# Mutations in a minibinder against a Succinivibrionaceae O-methyltransferase

The target is an O-methyltransferase from Succinivibrionaceae.

Target sequence: MTQKNYNDISAVDALKTAQYLAVSPFIFQAVAAMKKKGLLSHFGKMSKNESVTKLELCEISGLNDYAVSVLIDLAVAADLVIRNDDNSFSPTKIIHYLANDRMTNVNFDFSSELCYEGLGYLTESLQTGTPKGLKVFTSSCSTIYPYLSSLPENARKAWFSFDHYYSDNVFSVMLPLVFKEKHFSHINDIGGNTGKFALAVAEYSKDTKVTIIDLPQQCELAKDNIRKHGLEDRIDTYPVNILEESAKLPNQGDLWWMSQFLDCFSMDQIEEILTMVYNAMSEDSMVAISEVFGDKQSNDIASLVIEANSLYFSSMANGVSRFYHSDEFVNLVEKIGFKVHRMMDHVGLAHTLLLLTK

Starting binder sequence: MSLTKEEVRKEGLDLLETIDILGDWSVYVDFQEIITYVIRETKDEDVREELKEISEEVERLYLKGELDRNEVREYVRYLLEVLER

Predicted complex (target, then binder):
């Protein structure tokens, strides 16, 4: 429930929520420990009618009675586990979701393996406009992006699972929506990375060409991937660092595509990038932007998750970006001179498709 | 937090319109919010028990990665009909 007025919640419910937030780091870490020691998955596999003894939990986890008691008593108090009359334990619906829901698992691992320790530096990160939490992993990078492949295994898996779960599944939904406007003959895929979107386009529309615009090293990886799929005749690359003053974009293409590219930049940098696109694009071409906007989520649970995950950008990633709100983003594109042709919310899990013209 | 009957009707109609472009998690959340309301408010105990079974089966399928959008669409249509009884 999204609270609209101060008095929409009872005093007791407000106090309960406030206390839960105050102790939530303890609860979070207890869940993480249960996950690492096999207790979470065990409860996740149990039916609602089964029970398990504390001795069995000790055997499953390899932890002694004290350690299991610490975890299980908190789990009972936090409504994750039911303590039965015979002092055995049974799962709640909550622990089944913690164990088995893919979206919850992706977000939990992202929080636990990548962000938890670094979020301790959130205040400093906000004060300085730099990702001070990144020092948990590296002192040699000013942003997380060049370090992603070098992250410790569990953090790397968590980051890429998060990215794949939210981003990669949306292309098959987005392409029909984009091509409903008209047929596009040549798409510029800005920030196209290793070419996943370009491959999706090639499958969706057999007479559409794609140019992947990215850094030189990303373009080399994309070329390898394209060659493996036999698509060199339809997909090529344009290596450029779009933030360099000397950067030029190609004078081609009838669609300019940016998927979760702009949320890696500050609003000033976004203005620079989009101005460059505006100047390079023809009068008859379009821009398609796929982004996650905190104010455009389909339900309150999604809104909370997206707003919370924005702190990753501040503390861990770059210190200057976030999942923006749609109104500030639309104000920026109109300031540059774009017209908002169409804006389609609730695409996939979290995305808005923004279609622009000159 | 409590939804009104009008808000649930709107959510059901919105879900029917968007079901083909929403991700599975969002479809599931919207479905469970709608069916939970109808289970709570229906005065027909046979319908209530039927809907509880439906909610549990859809939950089981969702957690296995086997959510069927065609079945959810038909269930939402049924829920909207029950809502007006």

Every structure here is computed, and every effect reflects a model's rating of the predicted interface rather than a measurement.

## D24I

The first variant replaces D24, in helix 2 of the binder, with isoleucine. The aspartate only grazes target L349. Predicted affinity falls sharply, and the starting design remains the parent sequence.

The variant cannot be placed reliably on the target, so there are no new contacts to interpret. One faint contact does not explain so large a loss. Aspartate often stabilizes the start of a helix, and isoleucine may fail in that structural role.

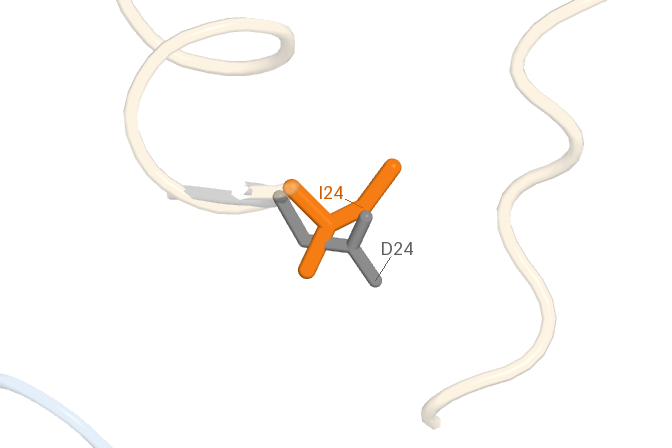
D24I overlaid on the parent's pose, with the old side chain gray and the new one orange; target residues, blue in other close-ups, are too distant to appear. These views use one predicted model apiece and draw its polar contacts as dashes; the description keeps to bonds found in a majority of the models.

## M1E

The binder's N-terminal M1, which rests against the target's own M1, becomes glutamate. The result is a large predicted loss, and the mutation is dropped.

Again the model finds no dependable binding arrangement. A negative charge may be poorly tolerated at this end of the binder, although no contacts are available to support that inference.

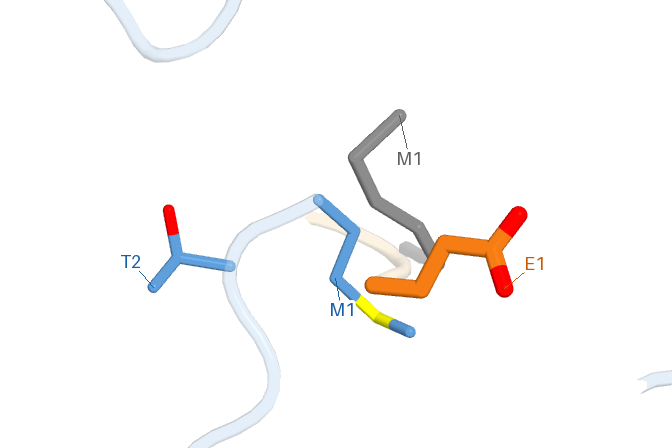
M1E laid onto the parent's pose, with target M1 and T2.

## L22R

Binder L22, in the loop between helices 1 and 2, lies against target H346 and is changed to arginine. Predicted affinity rises, and L22R enters the parent sequence.

R22 keeps the contact with H346, while binder D30 gains a hydrogen bond to target S298. Arginine may suit this partly polar site because its long stem can still pack while its tip offers hydrogen bonds.

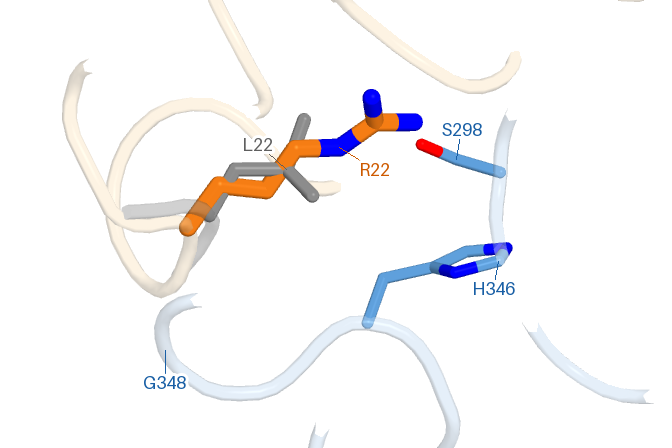
L22R with target S298, H346 and G348.

## E11Y

In binder helix 1, E11 makes only glancing contact with target S298. Substituting tyrosine leaves predicted affinity about the same, so the parent keeps E11.

The new ring lies against target N299. An added contact need not bring a benefit, and this one may bury too little surface to matter.

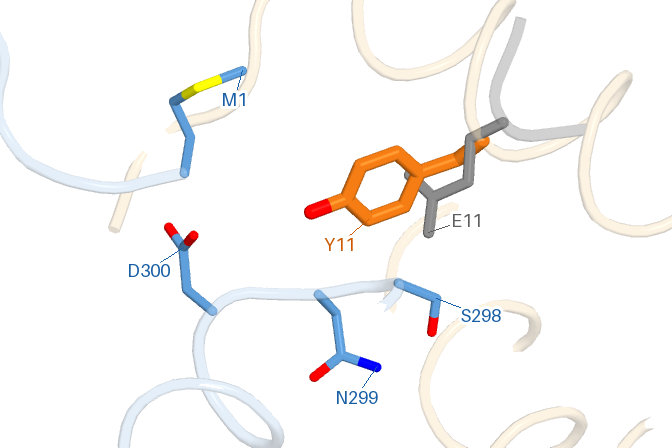
E11Y with target M1, S298, N299 and D300.

## D30V

Valine replaces D30, a residue of binder helix 2 that hydrogen-bonds to target S298 and N299. The prediction hardly moves, and D30 stays.

V30 only brushes those two residues, while binder M1 picks up contact with target M1. The aspartate's hydrogen bonds appear dispensable, perhaps because exposed polar groups can bond about as well with water.

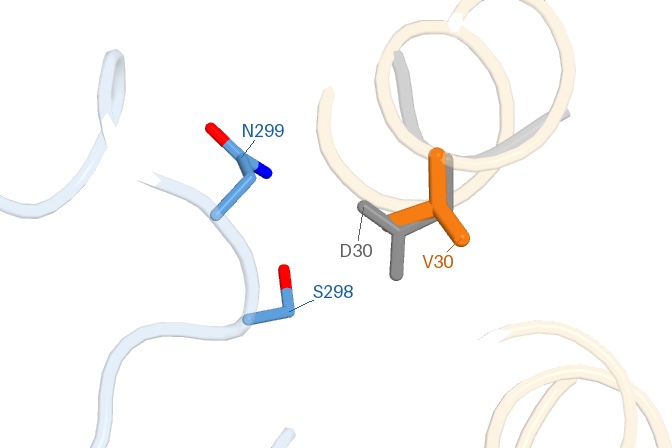
D30V beside target S298 and N299.

## Y28H and E33L

This variant carries two mutations in binder helix 2. Histidine replaces Y28, which hydrogen-bonds to and packs against target Y97, and leucine replaces E33, which scarcely reaches target N299. Together they give a predicted gain, and both join L22R in the parent sequence.

H28 retains the hydrogen bond, though not the packing in this model, and L33 settles against N299. Elsewhere, binder Y62 gains contact with target Y97, and binder V29 loses contact with target N299. Leucine may cover the target loop better, or the smaller histidine may make room for Y62. Neither mutation is tested alone, so the credit belongs to the pair.

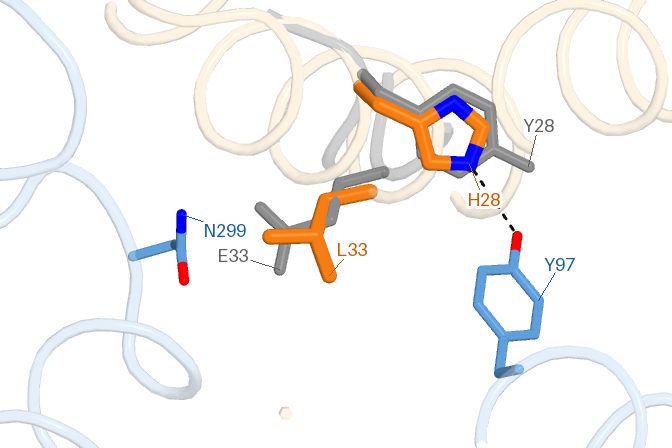
Y28H and E33L with target Y97 and N299.

## N70D

Binder N70, in helix 4, has no persistent contact with the target. With aspartate in its place, predicted affinity is essentially unchanged, and the mutation is not kept.

D70 also stays clear of the target, which probably explains why the added charge matters little. Binder W25 gains a contact with target L349, to no evident benefit.

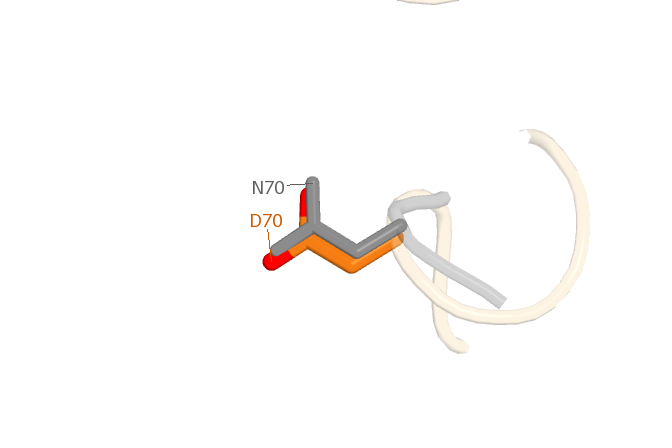
N70D, with no target residue near enough to be drawn.

## W25T

W25, in binder helix 2, nestles against target M103, I301 and A302. Changing it to threonine lowers predicted affinity, so the parent retains tryptophan.

T25 still touches M103 and forms a hydrogen bond to target Y165, and binder V29 regains contact with target N299. The packing against I301 and A302 is gone, however. A small polar side chain probably cannot replace the broad indole ring on this hydrophobic patch, even with a new hydrogen bond.

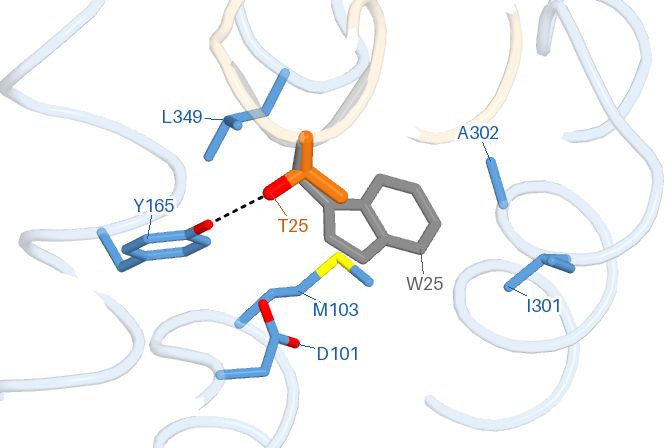
W25T among target D101, M103, Y165, I301, A302 and L349.

## M1L

Leucine now replaces binder M1, the terminal residue that contacts target M1. There is no clear predicted gain or loss, and methionine stays.

L1 only skims the target methionine, and binder W25 gains a hydrogen bond to target D101. Since the terminal contact can weaken at no apparent cost, the large predicted loss with M1E more likely reflects glutamate's charge or polarity than a need for methionine.

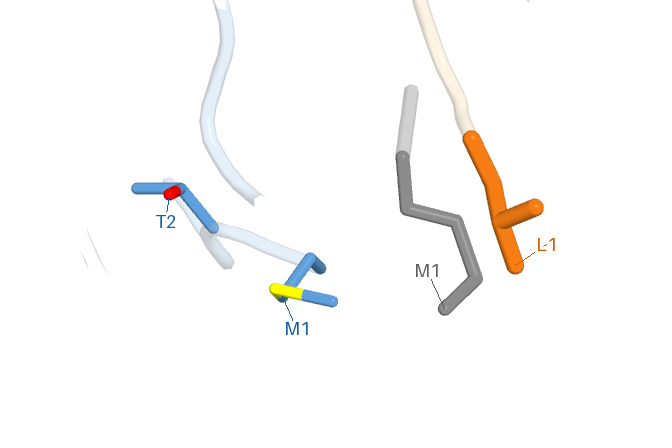
M1L near target M1 and T2.

## Y62M

In binder helix 3, Y62 packs against target Y97 and D101 and also hydrogen-bonds to D101. Mutation to methionine brings a predicted loss and is not carried forward.

M62 keeps only marginal contact with D101. Binder W25 gains a hydrogen bond to that aspartate, but this does not make up the difference. Tyrosine seems to fit because it supplies both a flat ring and a hydroxyl donor, and methionine has neither.

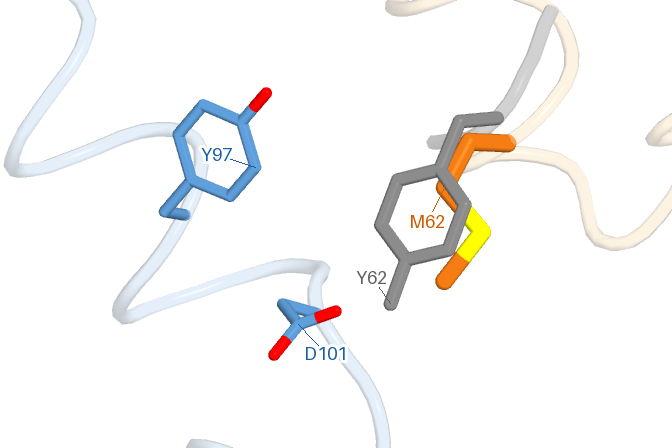
Y62M with target Y97 and D101.

## R22I

In the current parent, binder loop residue R22 lies against target H346 and also hydrogen-bonds to target S298. When it becomes isoleucine, predicted affinity falls steeply, so arginine is retained.

I22 still contacts H346, but S298 loses its hydrogen bonds to both binder position 22 and binder D30. In exchange, binder S26 bonds to the backbone of target L349, and binder V29 contacts target N299.

The neutral D30V result suggests that the D30 bond is not the main issue. Arginine outperforms both leucine and isoleucine here, which points to its charged, hydrogen-bonding tip. Isoleucine's branching close to the backbone may also strain the loop.

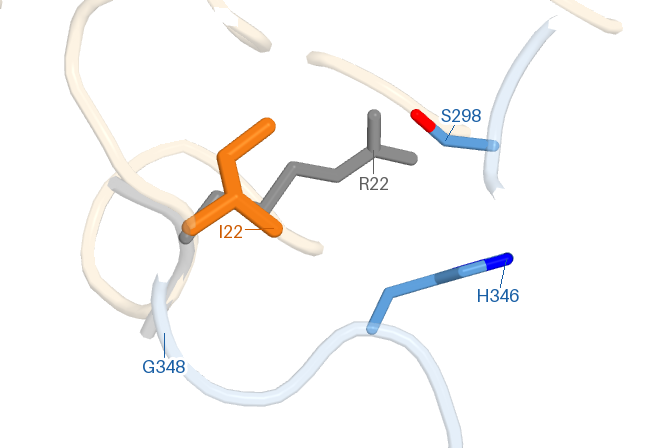
R22I with target S298, H346 and G348.

## E59F

Phenylalanine replaces E59 of binder helix 3, which forms a salt bridge with target K93 and leans on target Y97. Predicted affinity rises, and E59F is added to the parent sequence.

F59 packs against both residues, and binder E56 takes over the salt bridge to K93. Binder L63 gains contact with target H96, and binder W25 hydrogen-bonds to target D101. The ring probably covers Y97 and the hydrocarbon stem of K93 better than glutamate does, while the lysine's charge still has a partner.

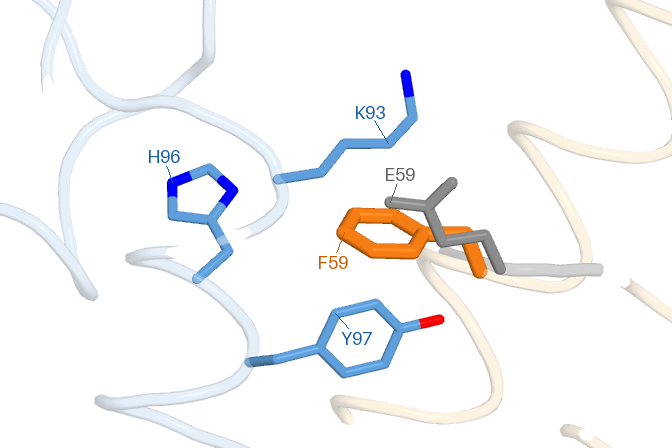
E59F with target K93, H96 and Y97.

## T42V

T42 sits in a binder loop and makes no lasting contact with the target. A valine here is neutral in the prediction, and the parent is unchanged.

V42 makes no lasting contact either. The two side chains are similar in shape, so the swap probably disturbs little that the interface depends on.

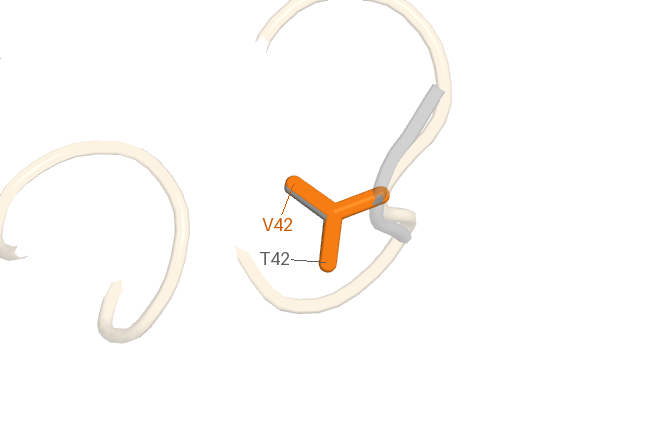
T42V, with no target residue within drawing distance.

## V47T and L63F

Two positions in binder helix 3 change together. V47, which has no stable target contact, becomes threonine, and L63, which touches target H96, Y97, N100 and D101, becomes phenylalanine. The pair produces a predicted loss, and neither mutation is kept.

T47 remains off the interface. F63 touches the same four residues, but binder Y62 loses its packing against target Y97. The larger ring may crowd its neighbor, or the polar threonine may destabilize the helix. This variant cannot separate the two effects.

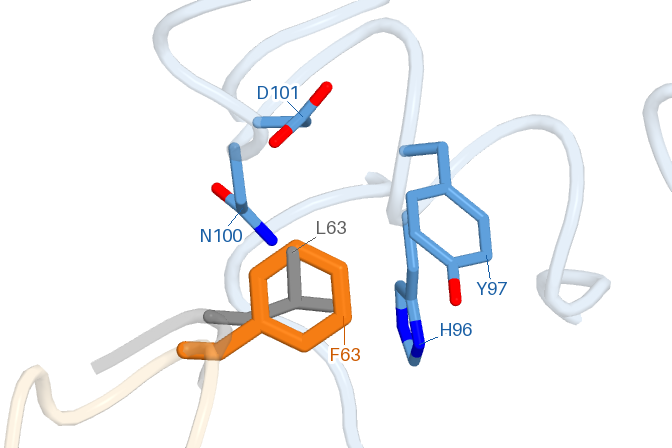
L63F with target H96, Y97, N100 and D101.

## The design with L22R, Y28H, E33L and E59F

The best design of the series carries these four mutations. Its predicted affinity is far above that of the start, and its interface is modelled with confidence.

Final binder sequence: MSLTKEEVRKEGLDLLETIDIRGDWSVHVDFQLIITYVIRETKDEDVREELKEISEEVFRLYLKGELDRNEVREYVRYLLEVLER

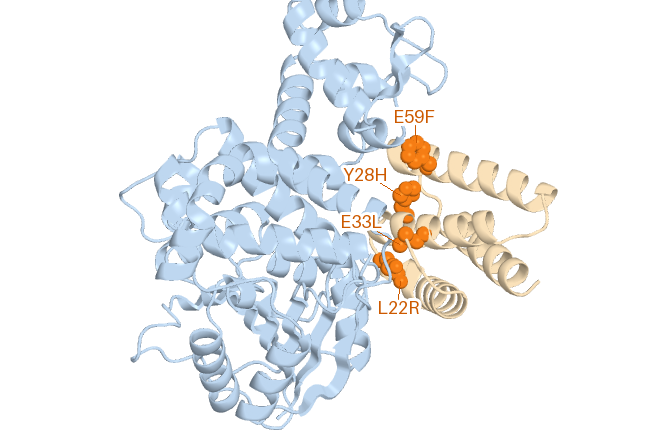
The whole final complex, with the target pale blue, the binder pale orange and the side chains that differ from the start as orange spheres.

## What this target wants from a binder

Along the target surface from K93 to D101, the predictions favor aromatic and nonpolar side chains on binder helix 3. These are phenylalanine at 59, with E56 nearby to pair with target K93, tyrosine at 62 for its ring and hydroxyl, and leucine at 63. The target's hydrophobic patch of M103, I301 and A302 appears to need a large ring such as binder W25.

Near target S298 and H346, the predictions favor arginine at binder position 22. Its neighbors I21 and G23 make backbone hydrogen bonds to target G348, so the shape of this loop is probably worth preserving. Binder H28 and L33 are favored as a pair, facing target Y97 and N299 respectively.

The predictions argue most strongly against isoleucine at binder position 22 or 24 and glutamate at position 1. They also disfavor trading the rings at 25 and 62 for smaller side chains, and combining V47T with L63F. The substitutions tried at 11, 30, 42 and 70 make little predicted difference.